The target is a HutD family protein, with this sequence: MSALRVIGPSDYRRVPWKNGGGVTQDVLLLPEGASHEDFDVRISLAPIVEEGPFSSFPGIDRHITRLSTTPLALAFANGTRALARLEPLYFDSVLQPHSLLPEGPAWVINVMTRRGRWHAQVMPATGGNGPLLAAPEGGLVMLHAVTGTWQVGDAVGSVLVRPGETMVAGDAQTLRISCDPTGEAVVAFLTPTGARGNAA

The starting minibinder has this sequence: GEKERVWLVIPVTVNLNDDDDDDEDRYGIAIVDVDDDDDEIVSIVTVKLDDGDYVDIRVRVTLDSDGNIVKIERELIRRYR

Modelled complex:
Amino acid sequence: MSALRVIGPSDYRRVPWKNGGGVTQDVLLLPEGASHEDFDVRISLAPIVEEGPFSSFPGIDRHITRLSTTPLALAFANGTRALARLEPLYFDSVLQPHSLLPEGPAWVINVMTRRGRWHAQVMPATGGNGPLLAAPEGGLVMLHAVTGTWQVGDAVGSVLVRPGETMVAGDAQTLRISCDPTGEAVVAFLTPTGARGNAA
Amino acid sequence: GEKERVWLVIPVTVNLNDDDDDDEDRYGIAIVDVDDDDDEIVSIVTVKLDDGDYVDIRVRVTLDSDGNIVKIERELIRRYR
Repeated sequence: MSALRVIGPSDYRRVPWKNGGGVTQDVLLLPEGASHEDFDVRISLAPIVEEGPFSSFPGIDRHITRLSTTPLALAFANGTRALARLEPLYFDSVLQPHSLLPEGPAWVINVMTRRGRWHAQVMPATGGNGPLLAAPEGGLVMLHAVTGTWQVGDAVGSVLVRPGETMVAGDAQTLRISCDPTGEAVVAFLTPTGARGNAA
Repeated sequence: GEKERVWLVIPVTVNLNDDDDDDEDRYGIAIVDVDDDDDEIVSIVTVKLDDGDYVDIRVRVTLDSDGNIVKIERELIRRYR
């Protein structure tokens, strides 16, 4: 059997908002036992339902990717950035950009990593007979299916990843991904960096 | 056919040992054509790093007799500024 893991909405850790306006779904938290308040890696799915500042997470790098057709922009001190759908935007999570929602709620996937311990590289994938993906040694590859049902295979077998589901694989695996040509996904490579490399 | 050329997407980490006191990693993505008829593929690819610099990376891909990738080796060849 393939060692590929598919995580679905029933497996995500649900974090209801205090005001009842939405639910953040934590897809992956590292290390084991981590919380949404104290983590080295956090991948989450969230609605952005009200305009306002983001919470500050000192020492955390964030890649935010808009999944919804409804637009989202982030106002930073040095300018406003509109998020093209499925194109990740990086920012240092100590910053608190102000969300702008001209057409109501937007939906995003966040990939958050503790600087100096993990690094993330995030990219979209479109359907077809796609590339092979190499997992970083000691790290992980993540694929989140946005549209279409994705087939993800390794040397042993394959799994299906349906919209809203997430596949995670590690241990130096090479994966083939494929989907109908209109399929859309977000891919993240998660690389452990150890104790080196970061200045505060 | 059963064997085909595909693109392999490889995250790379480049450690920069320079005169600074800090070790600094830089990150990029290498893309390599792979023909699963070969038992070894060696490519030199130019990779844009997250700081805007470019590097040449030698990538060596080893395949088993079934065409599965079993090893990927990466070597920094040169840095551009």

Every structure and binding outcome here is computed, and none is measured.

Should a binder carrying P11T, D23E, D25N and Y27N bind the target worse than the starting design? Yes, the prediction is far worse. Before the edits, binder P11 in strand 1 rests against target A134, P136 and F189, while binder Y27 in strand 2 lies against target H119 and T193. The two loop aspartates make little or no contact. The variant cannot be placed reliably on the target, perhaps because small polar side chains replace two rings that supplied packing surface. The starting design remains the running best.

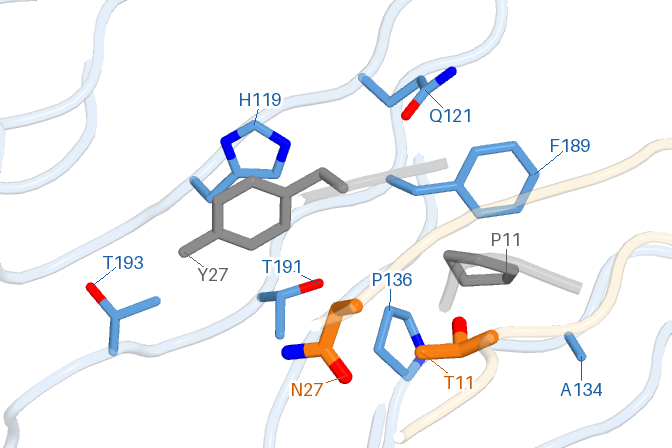
Binder edits P11T and Y27N, with old side chains gray, new ones orange, and target residues including H119, P136 and F189 blue. Throughout, dashed lines are the polar contacts of just the one model drawn; the text counts only contacts that most of the models share.

Should we expect Y27F, S43V, I57L and R58E to leave binding intact, or change it? Change it, much for the worse, the prediction says. Of these binder positions, only 27 has steady target contacts, and phenylalanine keeps its ring while dropping the hydroxyl. The other edits, in strands 3 and 4, might disturb the binder's own fold. With no dependable model of the complex, we cannot separate these possibilities.

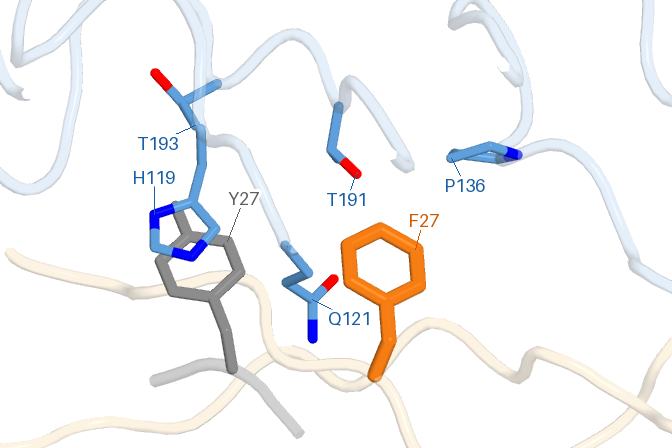
Binder edit Y27F, overlaid on the earlier pose, near target H119, Q121 and T193.

Would I29P with L63K bind more weakly than the running best, or more strongly? Much more weakly, by prediction, with no trustworthy bound arrangement. Binder I29 sits against target Q121 and F189, whereas binder L63 has no steady partner. Proline lacks a backbone NH and often distorts strands, so it may unsettle strand 2, though the new charge at 63 could also hurt.

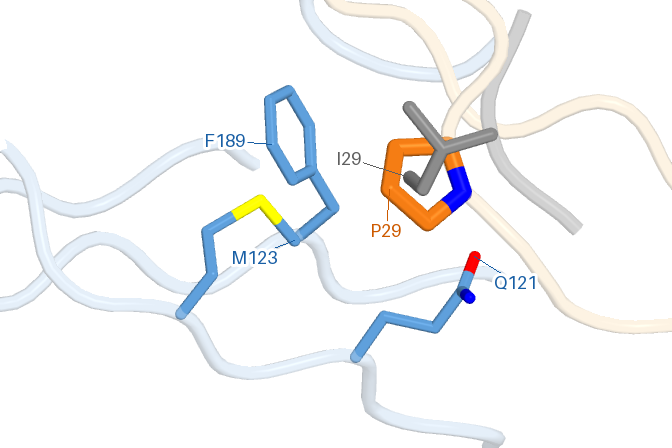
Binder edit I29P beside target Q121, M123 and F189.

Are P11Y and I72V worth making? Probably not; binding is predicted to fall sharply. Binder I72 only grazes target A134 and T174, and valine is a modest trim. Tyrosine, however, is far larger than the proline nestled against target A134, P136 and F189. Crowding is a reasonable guess, although the variant's placement is too uncertain to confirm it.

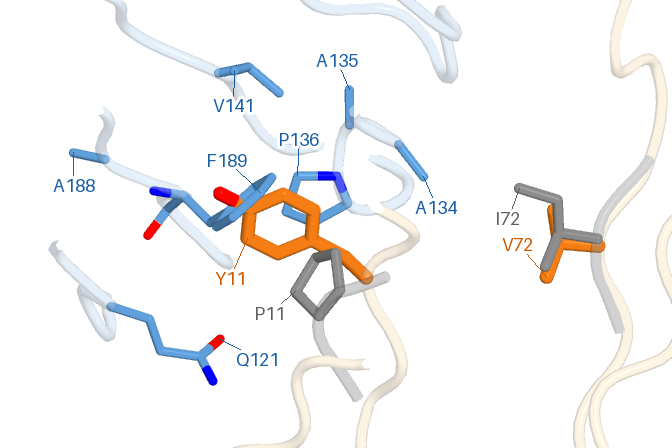
Binder edits P11Y and I72V, overlaid on the earlier pose, near target A134, P136 and F189.

Should the G28P and N68Q variant bind worse than the running best? Yes, it is expected to bind far worse, and no clear binding mode emerges. The backbone of binder G28 normally hydrogen-bonds to target Q121, while binder N68 just brushes target A155. Replacing the most flexible residue with the most constrained could spoil the geometry of that hydrogen bond.

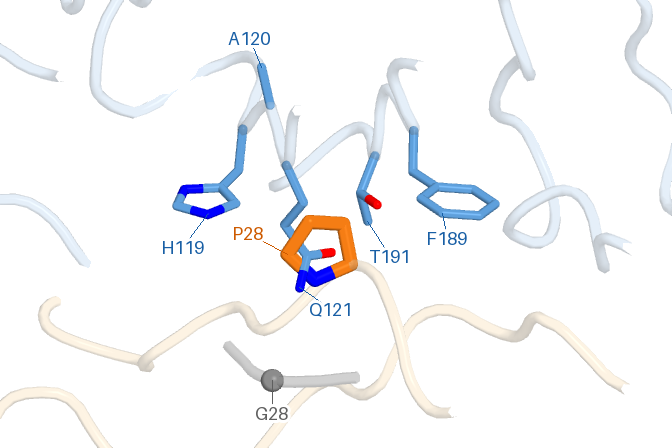
Binder edit G28P, overlaid on the earlier pose, near target H119, Q121 and F189.

Do E4L, D23I, E24D and Y27R leave binding as it is, or shift it? They shift predicted binding steeply downward, leaving the complex undefined. Leucine cannot keep the salt bridge from binder E4 to target R176, and arginine removes the aromatic ring that lies against target H119 and T193. Either loss could matter; binder positions 23 and 24 have little contact to lose.

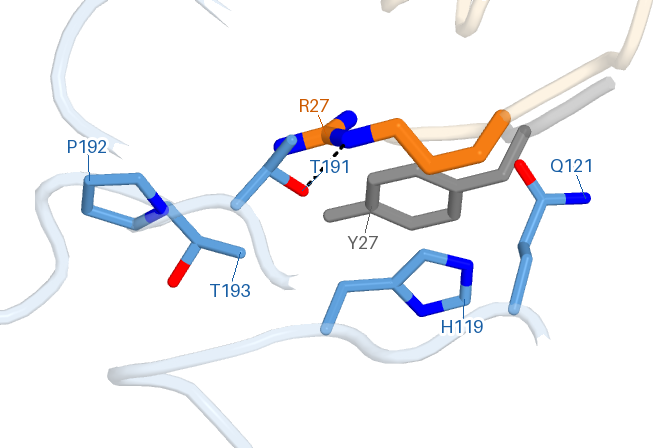
Binder edit Y27R beside target H119, Q121 and T193.

Would P11R, E24L, I29L and I72A weaken binding or strengthen it? Weaken it greatly, according to the prediction, which finds no reliable fit. A long, charged arginine replaces the compact proline facing a nonpolar target patch, making it a plausible culprit. But binder position 29, which shares target F189 with that proline, changes too, as do the peripheral positions 24 and 72.

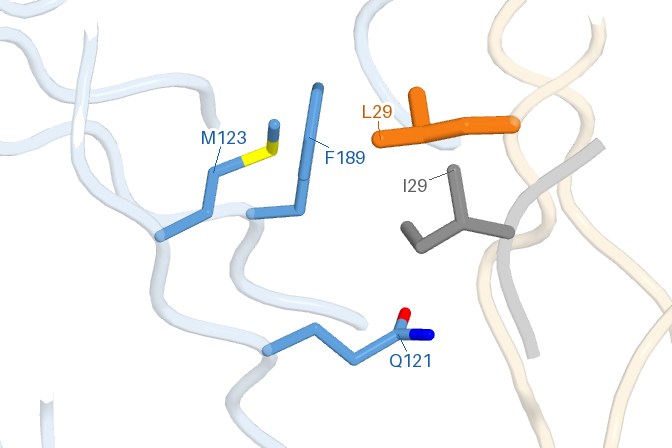
Binder edit I29L, overlaid on the earlier pose, near target Q121, M123 and F189.

Is W7K with I69V worth a try? Probably, yes. A gain in binding is predicted, and this variant becomes the running best. Binder position 7 pairs with target L132 through a backbone hydrogen bond, which lysine preserves, and the smaller binder V69 still meets target T174. Binder Y27 loses touch with target T193, so the contacts do not explain the gain. Lysine may simply suit a site where the large tryptophan side chain has no steady target partner.

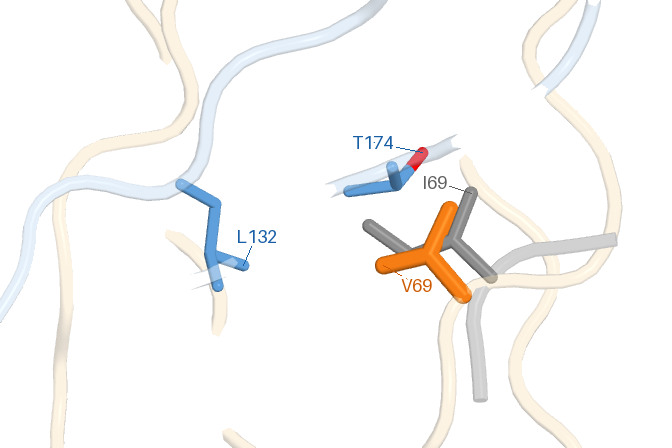
Binder edit I69V beside target L132 and T174.

Should adding E24Q and I29L make this new running best bind worse? No, predicted binding is about the same, and the edits are not kept. Binder position 24 still has no steady contact, and leucine at 29 covers target Q121 and F189 as isoleucine does. This spot seems to accept either hydrophobic shape, suggesting that the earlier failure involving I29L owes more to its companions.

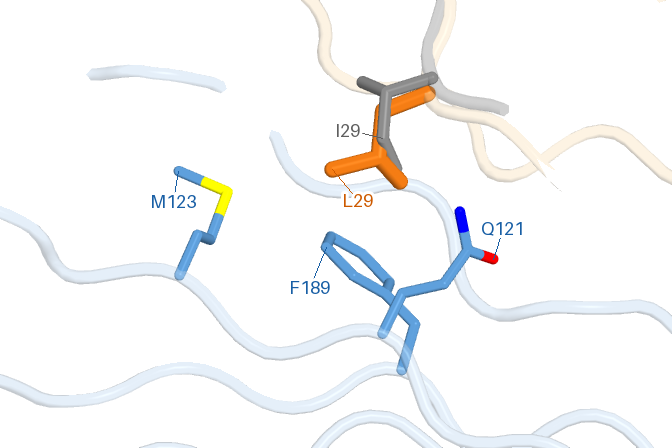
Binder edit I29L beside target Q121, M123 and F189.

Should we expect N15Q and D25H to preserve binding, or alter it? Preserve it, by prediction, so the running best stands. Binder position 15 has no steady target partner either way. Binder D25 forms a salt bridge with target R196 in the running best, and histidine gives it up. That loop interaction appears dispensable, as salt bridges exposed to water often are.

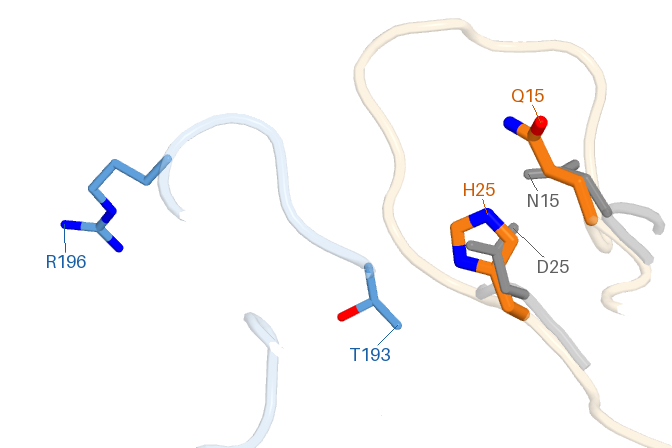
Binder edits D25H and N15Q, with target T193 and R196.

Would K7W, Y27F, A30V and V69I give weaker binding, or stronger? Far weaker, in the computed result, with no credible docking. This step reverses both retained edits and removes the hydroxyl from the ring facing target H119. Binder A30 has no steady target contact, so any effect of the bulkier valine may come through the shape of strand 2.

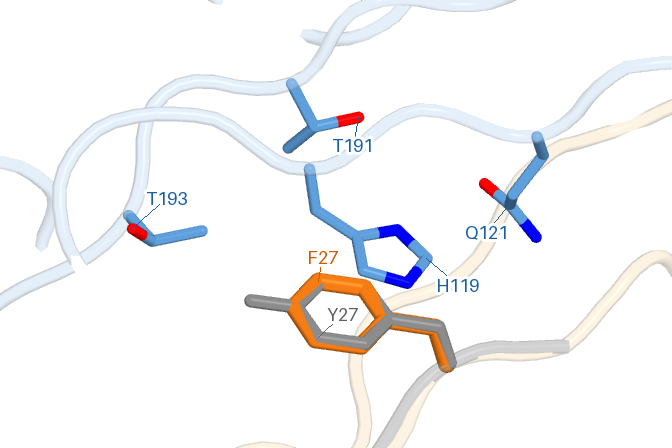
Binder edit Y27F beside target H119, Q121, T191 and T193.

What about just K7W and Y27F: are they worth it? Probably not; binding is predicted to fall, though less severely. Binder W7 adds contact with target P131, binder F27 reaches target T193 as well as H119, and binder R74 gains a salt bridge to target E137. Extra contacts evidently need not improve a design. Comparison with the previous step also suggests that A30V, V69I or both add harm there.

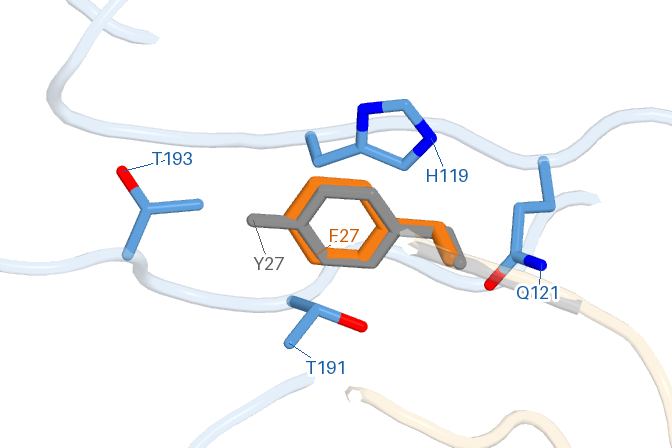
Binder edit Y27F among target H119, Q121, T191 and T193.

Should D23E with I72Y bind worse than the running best? Yes, worse is the prediction. The longer binder E23 reaches target R196 and forms a salt bridge, and binder Y72 settles against target A134, which isoleucine only skims. These contacts do not account for the loss. Restraining a flexible loop or accommodating a large ring might cost more than it returns.

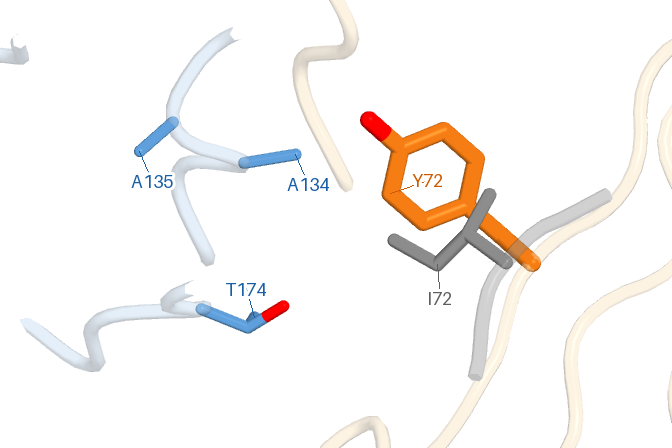
Binder edit I72Y beside target A134, A135 and T174.

Will D23E with G28T leave binding intact, or change it? Change it, with weaker binding expected. This time binder E23 finds no steady partner. Binder T28 keeps the backbone hydrogen bond to target Q121, and binder Y27 regains target T193, so the cause is not obvious. Glycine's small size or flexibility may matter, but D23E appears in both of these weaker variants and cannot be cleared.

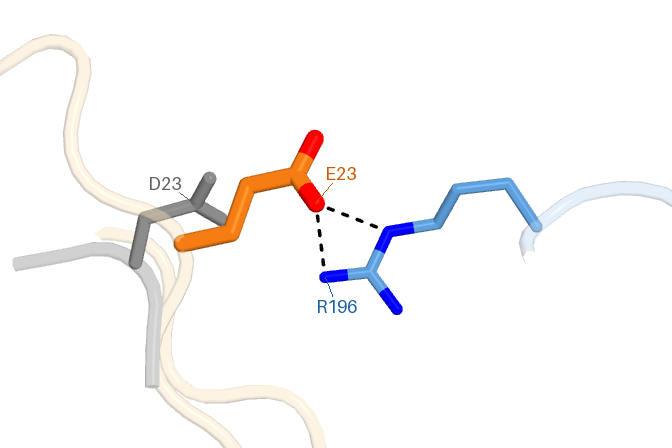
Binder edit D23E with target R196.

Would V6I, V9T, P11D and Y27H make binding weaker or stronger? Much weaker, the prediction indicates, and the binder's position becomes uncertain. Binder V9 is central: its backbone pairs with target L132 and A134, and its side chain lies among target P131, L133 and F189. A hydroxyl there and a charge at 11 probably suit this nonpolar surface poorly. The edits facing target L132 and H119 may contribute as well.

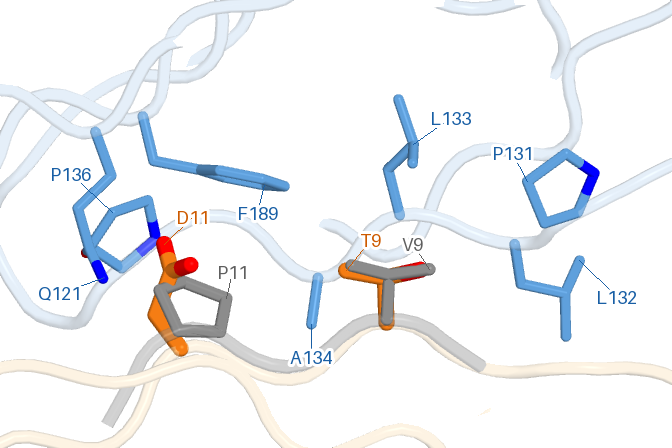
Binder edits V9T and P11D, overlaid on the earlier pose, near target L133, A134, P136 and F189.

Are T13R, I29L, D36L and R74K worth making together? Probably, yes. Stronger binding is predicted, and all four pass into the running best. Binder T13 only brushes target T191, whereas arginine reaches out to hydrogen-bond with the backbone of target P192. Binder L29 retains target Q121 and F189, binder L36 lightly touches target L132, and position 74 stays disengaged. The new hydrogen bond is an attractive explanation, given that I29L looks neutral earlier, but this step does not isolate it.

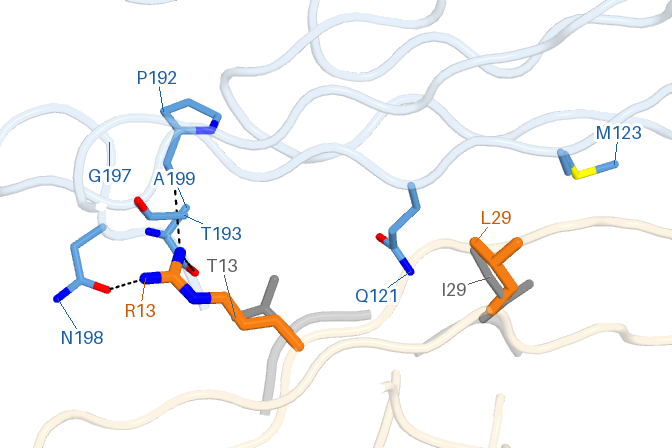
Binder edits I29L and T13R, with target Q121, M123, P192 and T193.

Should V9L, P11F, G67H and I72Y bind worse than this running best? Yes, far worse in the prediction. Binder L9 adds contact with target M123, and binder F11 spreads onto target H119, Q121 and T191 while leaving A134. Meanwhile binder Y27, G28 and L29 all lose their hold on target Q121, suggesting that the large phenyl ring displaces strand 2. Binder H67 also loses glycine's backbone hydrogen bond to target R176, and binder Y72 has no steady contact. A new backbone hydrogen bond from binder V69 to target T174 does not rescue the design.

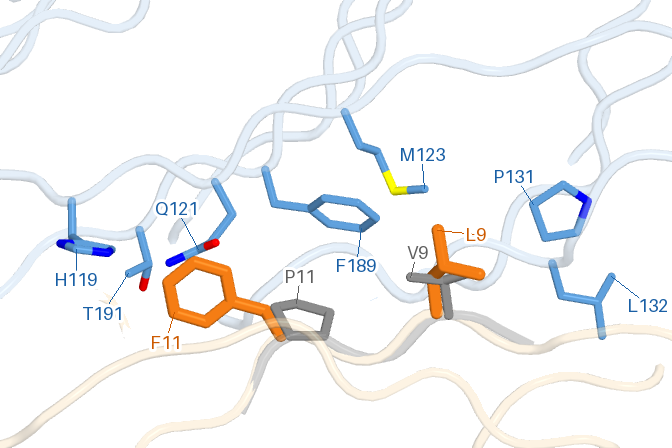
Binder edits V9L and P11F, with target H119, Q121, M123 and F189.

Should we expect V6I, K7T, D50G and G67P to leave binding intact, or change it? Leave it roughly intact, by prediction, so they are not carried forward. Binder I6 adds contact with target G130, and binder T7 meets target P131 while keeping its backbone pairing. Binder V9 and Y27 also pick up target M123 and T191, respectively. Against that, binder G50 loses a glancing contact with target H119, and binder P67 loses the hydrogen bond to target R176. These changes may cancel, or each may matter little.

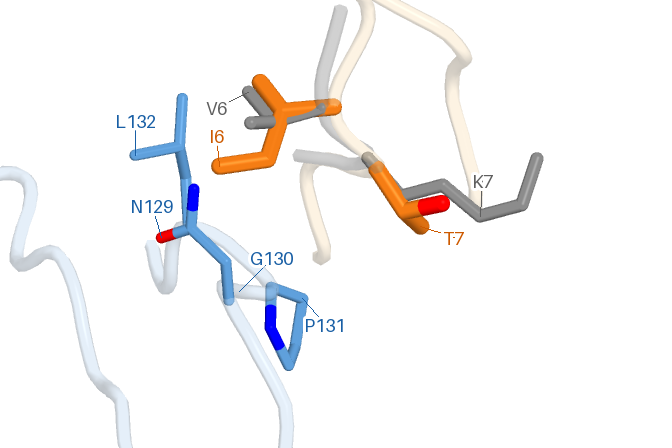
Binder edits V6I and K7T beside target G130, P131 and L132.

The best design overall carries W7K, T13R, I29L, D36L, I69V and R74K. It is predicted to bind far better than the start, with a confidently modelled interface, and has this sequence: GEKERVKLVIPVRVNLNDDDDDDEDRYGLAIVDVDLDDDEIVSIVTVKLDDGDYVDIRVRVTLDSDGNVVKIEKELIRRYR

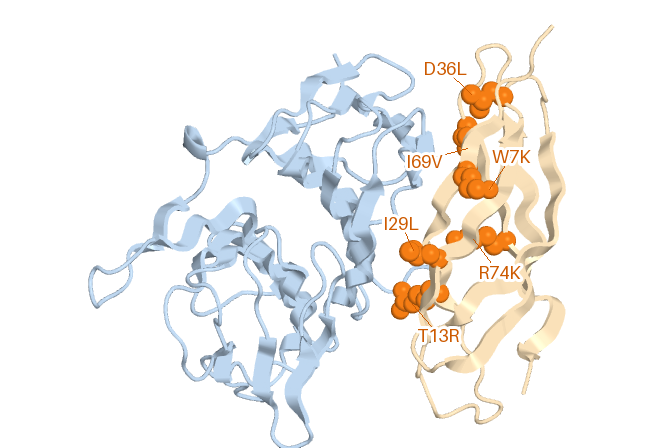
The final complex, with the target pale blue, the binder pale orange, and side chains that differ from the start as orange spheres.

What, then, does this target want from a binder? The predictions favor a strand that pairs with target L132 and A134 through the backbones of binder positions 7 and 9. Compact nonpolar side chains support it: binder V6 and L8 against target L132, and binder V9 and P11 over the patch around target F189. Position 7 accepts lysine or threonine. On strand 2, they favor tyrosine at 27 against target H119, glycine at 28 bonded to target Q121, and isoleucine or leucine at 29. At the edges of the best model, binder R13 bonds to target P192, binder V69 meets target T174, and binder G67 and N68 bond to target R176, though the G67 bond seems expendable.

The predictions argue against bulk or polarity at binder position 11, proline within strand 2, and replacing Y27 or G28. They also give no reason to chase loop salt bridges to target R196, or extra contacts for their own sake. Because every step combines edits, these preferences are inferences, firmest at positions 11 and 27, where varied replacements all accompany weaker predicted binding.